# A minibinder interface on a helix-turn-helix DNA-binding domain

The target was a helix-turn-helix DNA-binding domain protein, or possibly a single domain of one. The site was mostly helical and combined a small hydrophobic surface with several arginines.

Target sequence: MSDPTTIMGTVTPAELLAFEARHPKHTPAKTHAIRHQLRISEVRYYTLLHRAAQSAEGIEADPVTARMVRERMAKRARERSTRAAA

Starting binder (81 residues): SNVEKARKEIEEVVQKILKKAKKGRYPGKLIKRGLEIVDKYLPDNPKATKKAEDYMNKVLKEVAKMLGVDFEEAMDEDDDD

Predicted starting complex, target first:
């Protein structure tokens, strides 16, 4: 039965981080799983994932995965900055 | 209407997204704002929501292609406006 209060964005920070831990690389299999298991688009997934990894709720639920996501983002930002400074 | 407001604001933000990506910059903050516009104007309109979200996902695909990166990296934020 569909819950009348179910809307887009019902995926919780805990669920997003658990899914990311199981699918750490962006692959065709991950794209399929996002659509079919989480039932959201890739653009929505990464929007919510980045938000979850920075949120108090997400960090409390899964501090290891939240840190890994933030560290990947920071590493890419440093690499872009280092290349520009060369 | 809310659909018209959403379409106008999404068109404006997508123009900024593509401009940044063309310069080799990472427009993830603007992409995320596009989804905020969908959520603001279209929560009671599943057909319009799906259409707008599919459009934003197509924009993400285009940005990733322009930058030569995967979808996760294409969502990175470089500079703020």
């Amino acid at each position: 039965m569909s819950d009348p209060t179910t809307i887009m964005g019902t995926v919780t920070p805990a669920e997003l981080l658990a899914f990311e831990a199981r699918h750490p690389k962006h692959t065709p299999a991950k794209t399929h799983a996002i659509r079919h298991q989480l039932r959201i688009s890739e653009v929505r997934y990464y929007t919510l994932l980045h938000r979850a990894a920075q949120s108090a709720e997400g960090i409390e639920a899964d501090p290891v995965t939240a840190r890994m996501v933030r560290e990947r983002m920071a590493k890419r930002a440093r690499e872009r900055s280092t290349r520009a400074a060369a | 209407s809310n659909v018209e407001k959403a379409r106008k604001e999404i068109e404006e933000v997508v123009q900024k997204i593509l401009k940044k990506a063309k310069k080799g910059r990472y427009p993830g903050k603007l992409i995320k704002r596009g989804l905020e516009i969908v959520d603001k104007y279209l929560p009671d309109n599943p057909k319009a929501t799906k259409k707008a979200e599919d459009y934003m996902n197509k924009v993400l695909k285009e940005v990733a292609k322009m930058l030569g990166v995967d979808f996760e990296e294409a969502m990175d934020e470089d500079d703020d406006d």

The helices of the target contributed T31, R35, E42, V43, R44, Y46, T47, H50, M73, R76, R80 and R83 to the site, and its loops added H26 and S41. All structures were generated by a model, and all effects on binding were predicted from them rather than measured. Each mutant was made from, and compared with, the best design at that point, called the parent sequence. Mutations always refer to the binder.

## Helix 2 and the surface around target V43 and T47

L35R scored far below the parent sequence. Binder L35, in helix 2, had packed against target V43, R44 and T47, whereas the mutant could not be docked with confidence. Arginine is longer than leucine and positively charged, so it was probably a poor match for a partly nonpolar surface bordered by an arginine of the target.

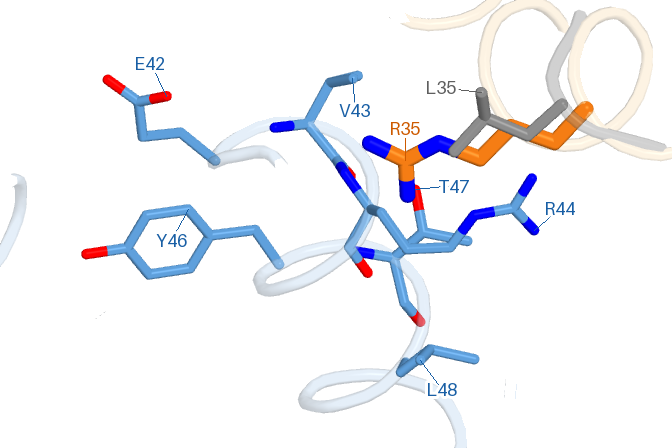
L35R superimposed on the parent pose near target V43, R44 and T47, with the old side chain in gray, the new one in orange and target residues in blue. Dashes in these pictures mark polar contacts in a single prediction; the discussion ignores those that don't recur across predictions.

K32A+L35F was predicted to weaken binding greatly, and no reliable complex emerged. Binder K32 had lain against target T47 and H50 and hydrogen-bonded to the histidine, which alanine is too short to do. Phenylalanine kept position 35 hydrophobic but made it bulkier and more rigid. Either change could have been responsible.

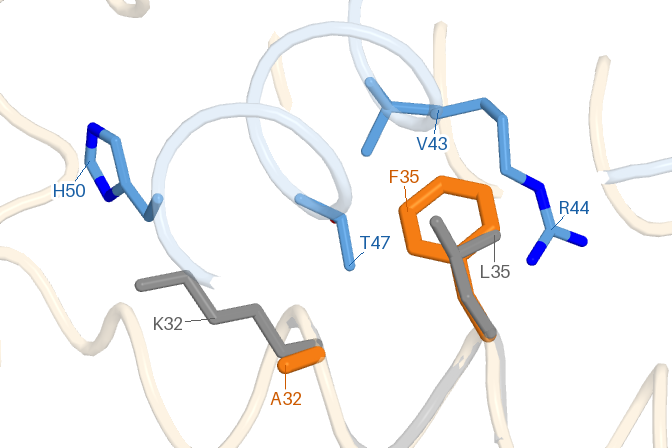
K32A+L35F superimposed on the parent pose, with target V43, R44, T47 and H50.

L35Y+E72M also scored far below the parent, with its placement on the target uncertain. Binder E72, in helix 4, had packed on target Y46 and formed a salt bridge with target R72, although it lay close to the like charge of target E20. Methionine removed both the attraction and the repulsion. The two mutations could not be separated, but every replacement for L35 was larger than leucine, suggesting that the space there was limited.

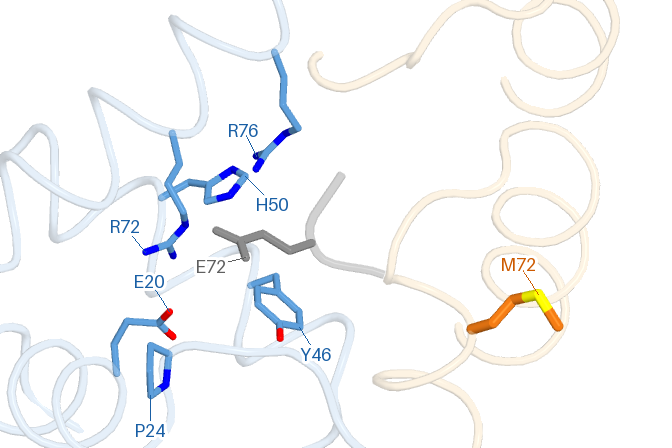
E72M, from L35Y+E72M, overlaid on the parent pose among target E20, Y46, R72 and R76.

## Helices 2 to 4 along target S41 to Y46

For E53K+M75R, the prediction was much weaker binding. Binder E53, in helix 3, had hydrogen-bonded to target S41 and paired with target R44, while binder M75, in helix 4, had covered target V43, Y46 and T47. The mutant had no well-defined binding mode. It plausibly suffered both from a positive charge facing R44 and from another on a nonpolar patch.

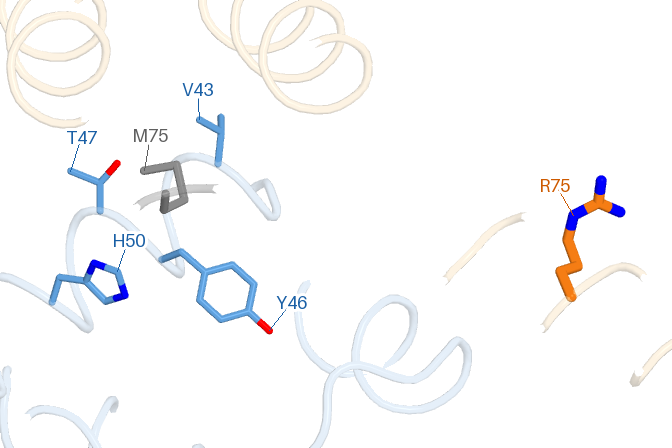
M75R, from E53K+M75R, overlaid on the parent pose beside target V43, Y46, T47 and H50.

E53F scored far below the parent sequence and likewise gave no dependable pose. A phenyl ring can neither accept the hydrogen bond from target S41 nor balance the charge of target R44. The result suggested that this position needed its carboxylate, and that hydrophobic bulk was no substitute.

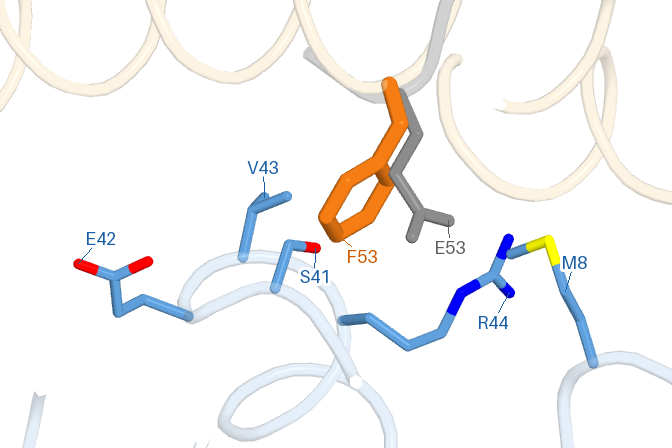
E53F superimposed on the parent pose, with target S41, E42, V43 and R44.

F71N was predicted to weaken binding sharply. Binder F71, in helix 4, had rested against target H26, E42 and Y46, and without it the binder found no convincing orientation. Asparagine is smaller and polar, so it probably left this surface poorly covered and placed an amide where water was hard to reach.

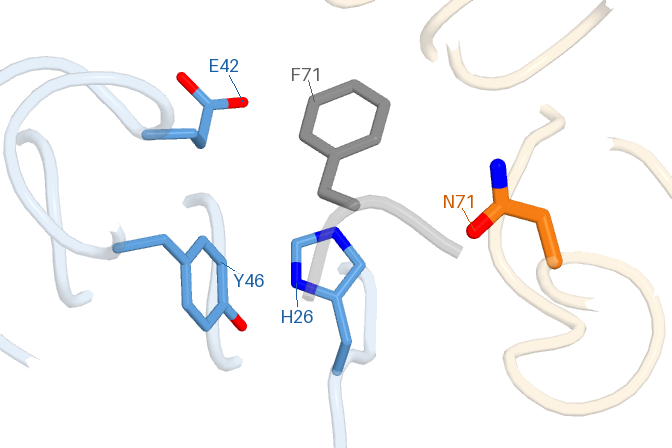
F71N superimposed on the parent pose, facing target H26, E42 and Y46.

D39S+D54N fell far below the parent in score. Binder D39, in helix 2, had formed a salt bridge with target R44, whereas binder D54, in helix 3, had only grazed target R35. No trustworthy complex was obtained once both were neutral. Loss of the salt bridge was the more obvious explanation, but neither mutation was tested alone, and both removed negative charge near an arginine.

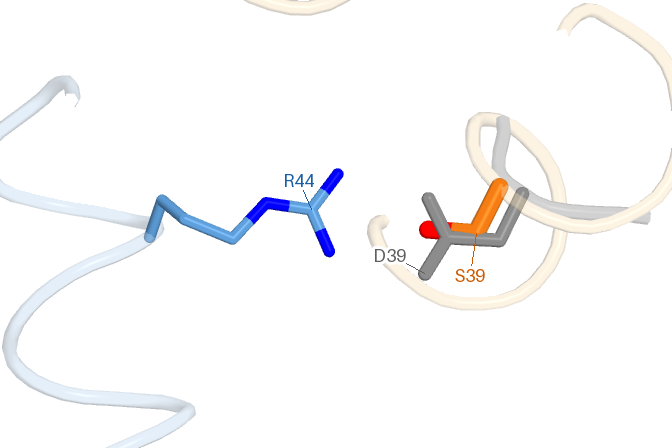
D39S, from D39S+D54N, overlaid on the parent pose next to target R44.

E53K on its own scored far below the parent sequence, again without a settled pose. Charge reversal opposite target R44 was therefore sufficient for a large predicted loss, and the earlier double mutant gave no separate verdict on M75R. Lysine and phenylalanine have little in common except that neither is acidic, which pointed to the lost contacts with target S41 and R44 as the shared cause. None of the mutations up to this point was carried forward.

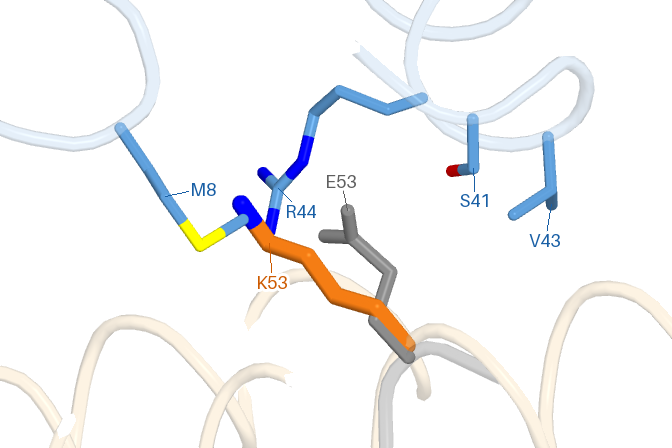
E53K superimposed on the parent pose, with target S41, V43 and R44.

## The rim near target R80, H26 and T47

Y26M scored above the parent sequence and became the new parent. In this binder loop, methionine packed on target R80 just as tyrosine had. The differences lay elsewhere: binder I31 and F71 gained contact with target V43, and binder E72 with target R76, while binder D70 no longer lay against target H26. A slimmer, more flexible side chain may have let the binder settle closer to V43, although the local contact alone did not explain the gain.

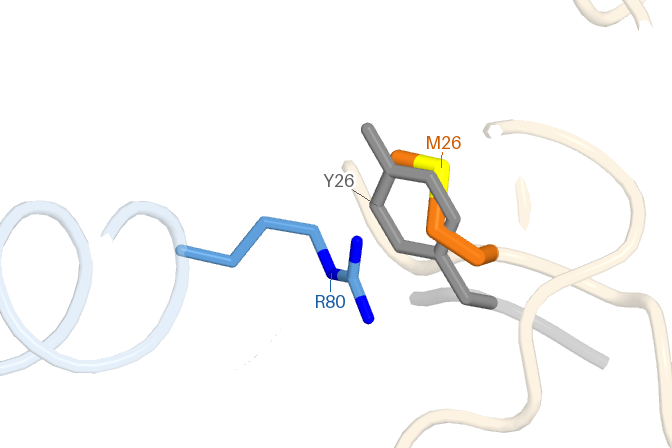
Y26M in the binder loop beside target R80.

K61Y scored level with the parent, which now carried M26. Binder K61, in helix 3, had made only glancing contact with target E42, whereas tyrosine hydrogen-bonded to both target H26 and E42. Such bonds at an exposed edge may do little more than replace bonds to water, and the lysine's attraction to E42 was given up. The mutation was not retained at this stage.

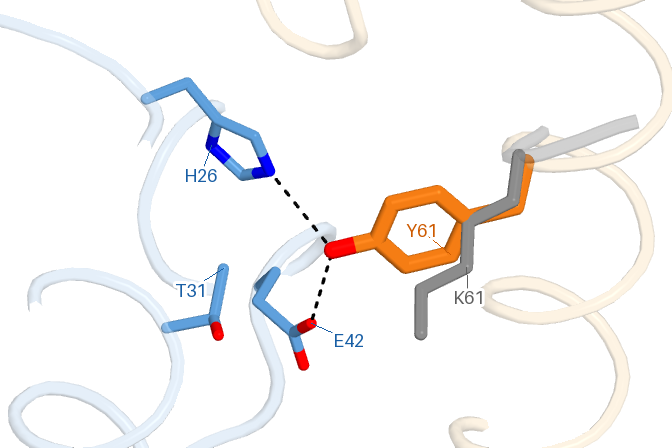
K61Y with target H26, T31 and E42.

K32Q+V38M was predicted to weaken binding and was dropped. Glutamine packed on target T47 as binder K32 had in this parent, and methionine at position 38 of helix 2 brushed target R44 as lightly as valine had. These essentially unchanged contacts did not account for the lower score, which could not be assigned to either mutation.

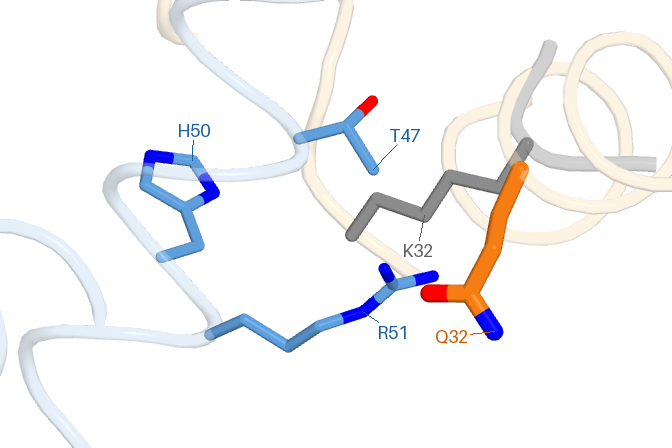
K32Q, from K32Q+V38M, with target T47, H50 and R51.

## Helix 4 against target H26 and Y46

F71W left predicted binding about the same. In this parent, binder F71 touched target H26, E42, V43 and Y46, but tryptophan kept only H26 and E42. Binder I31 and M75 also lost contact with target V43, while binder K32 gained packing on target H50 and binder D70 on target H26. The larger ring appeared to shift the packing without improving it, and phenylalanine was kept.

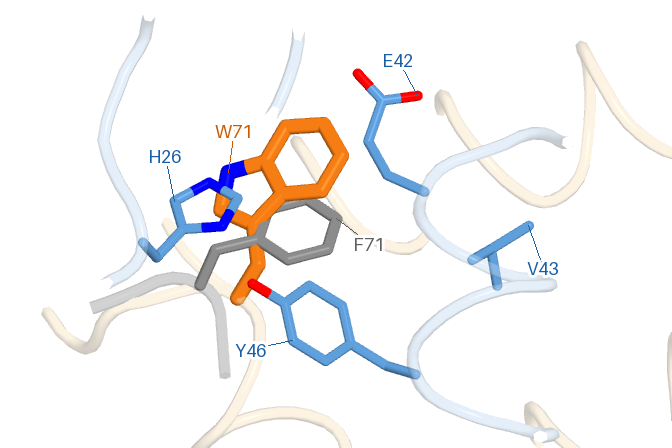
F71W among target H26, E42, V43 and Y46.

F71L scored neither clearly above nor below the parent sequence and was not adopted. Leucine still packed on target H26, E42 and Y46 but did not reach V43. Binder I31 lost its packing on target V43 and binder N57 its packing on target E42. In exchange, binder K32 packed on target H50 and binder K61 formed a salt bridge with target E42. Together with the tryptophan and the earlier asparagine, which was tested in the starting sequence, this suggested that position 71 needed a sizeable hydrophobic side chain, though not necessarily an aromatic one.

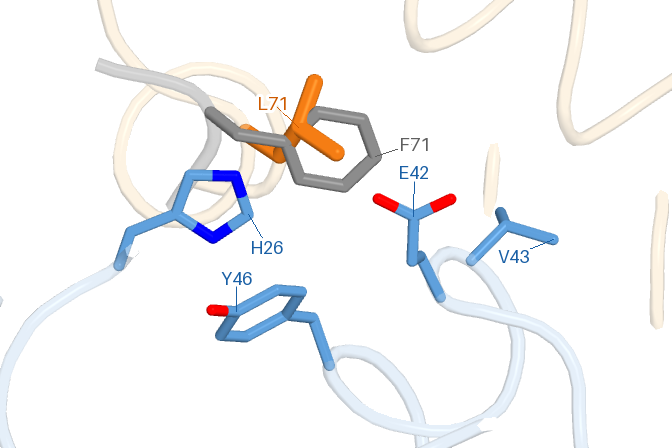
F71L among target H26, E42, V43 and Y46.

K61Y+E72P was predicted to strengthen binding, and both mutations passed into the parent sequence. Binder Y61 again hydrogen-bonded to target H26 and E42. In the previous parent, binder E72 had packed on target Y46 and R76, hydrogen-bonded to target H50 and formed salt bridges with target R72 and R76, while lying near target E20. Proline gave up the polar contacts and packed on target H26 and Y46.

Because K61Y alone had made no clear difference in the same background, the gain pointed to E72P, either by itself or together with the tyrosine. Proline removed the like-charge pairing with target E20 and set a compact nonpolar ring against aromatic side chains. It may also have stiffened the backbone early in helix 4, where a helix accommodates proline most easily.

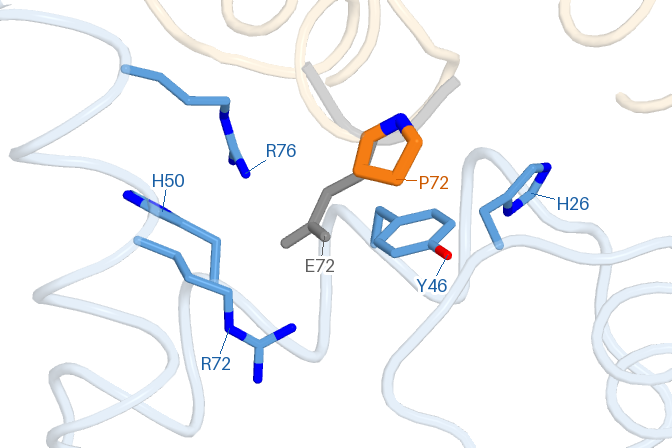
E72P, from K61Y+E72P, with target H26, Y46, H50, R72 and R76.

## The acidic tail and the helix 2 face

P72E+D76E scored below the parent sequence. The restored glutamate at position 72 regained salt bridges with target R72 and R76, but lost the packing on target H26 and again approached target E20. In the binder's tail loop, E76 kept the aspartate's salt bridges with target R76 and R80 while packing on target M73 in place of R80. The result was consistent with a preference for proline at position 72, although D76E may have contributed. Extra salt bridges did not by themselves ensure a better score.

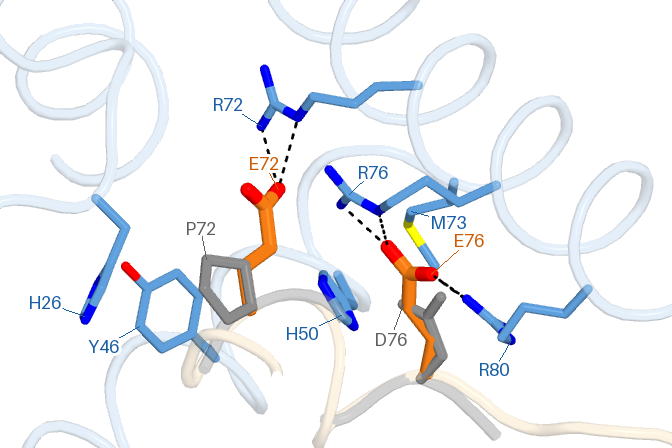
P72E+D76E with target H26, Y46, R72, M73, R76 and R80.

E73D was predicted to weaken binding despite preserving the charge. Binder E73, in helix 4, had packed on target R76 and extended to form salt bridges with target R80 and R83. Aspartate, shorter by a methylene group, still packed on R76 but paired only with that arginine, and new packing of binder D78 on target R80 did not compensate. Reach probably mattered here, as may the lower helix propensity of aspartate.

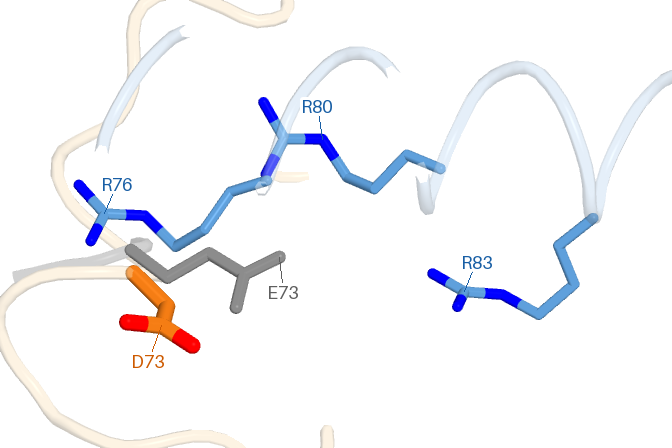
E73D beside target R76, R80 and R83.

With E77Q+D78E, the score was essentially unchanged. Binder E77 had made no consistent contact, whereas glutamine hydrogen-bonded to target T47, and binder E78 preserved the salt bridge with target R80. Meanwhile, binder I31 and F71 lost contact with target V43, and binder M75 with target T47. The new hydrogen bond may have been offset by looser central packing, and the parent was left as it was.

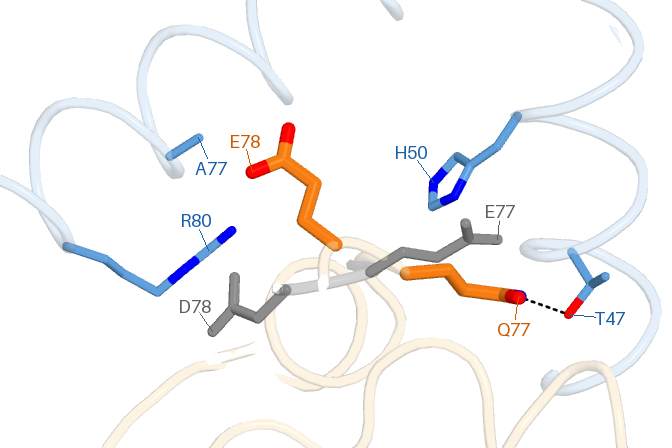
E77Q+D78E with target T47, H50, A77 and R80.

I31L+V38Q scored far below the parent sequence. In helix 2, binder I31 had packed on target V43 and binder V38 had only skimmed target R44, yet the mutant could not be positioned reliably. Leucine branches differently from isoleucine and may have fitted poorly against V43, while a polar glutamine at position 38 may have disturbed the binder's own packing. Both mutants that replaced V38 scored lower, but neither isolated its role.

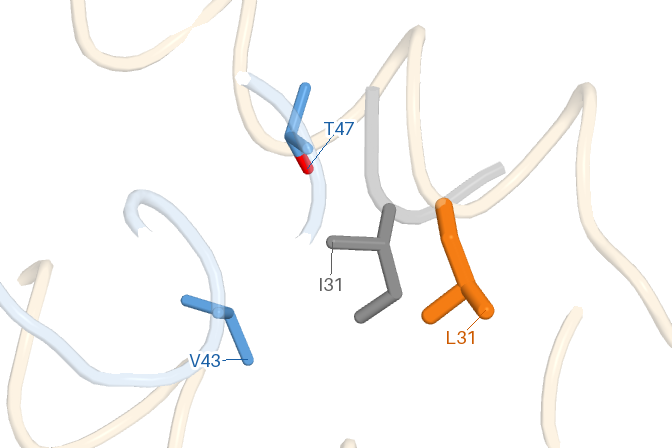
I31L, from I31L+V38Q, overlaid on the parent pose near target V43 and T47.

## The resulting interface

The best design carried Y26M+K61Y+E72P. It scored far above the starting binder, and its interface was modelled with confidence.

Final sequence: SNVEKARKEIEEVVQKILKKAKKGRMPGKLIKRGLEIVDKYLPDNPKATKKAEDYMNKVLYEVAKMLGVDFPEAMDEDDDD

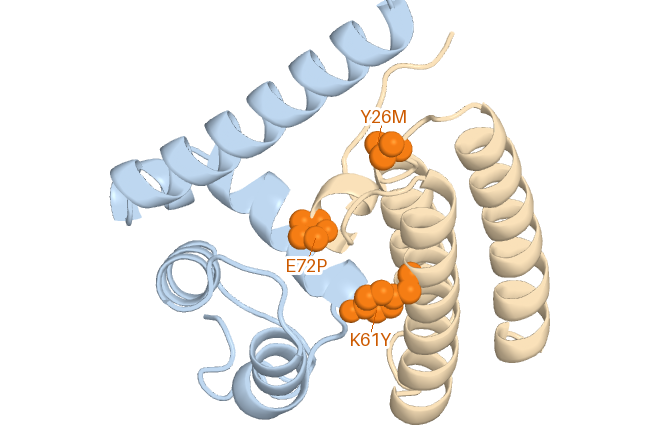
The final complex, with the target in pale blue, the binder in pale orange and side chains that differ from the start as orange spheres.

The predictions favored a close-fitting hydrophobic center over target V43, Y46 and T47, supplied by binder I31, L35, L60, F71 and M75, with binder N57 hydrogen-bonding to the backbone of target E42 and V43. Leucine was preferred at position 35, while position 71 accepted phenylalanine, leucine or tryptophan. At the rim, the favored residues were methionine at position 26 against target R80 and proline at position 72 against target H26 and Y46, the latter tested only alongside Y61.

Around this center, the predictions favored acids facing the target's arginines: binder E53 and probably D39 at target R44, and a full-length glutamate at position 73 to reach target R80 and R83. Binder D54 also paired with target R35, and binder D76 and D78 with target R80, though their individual value was not established. The changes to avoid, on these predictions, were larger or charged side chains at position 35, loss of the acid at 53, a small polar residue at 71 and a shorter acid at 73. Added polar contacts at the rim offered little predicted benefit on their own.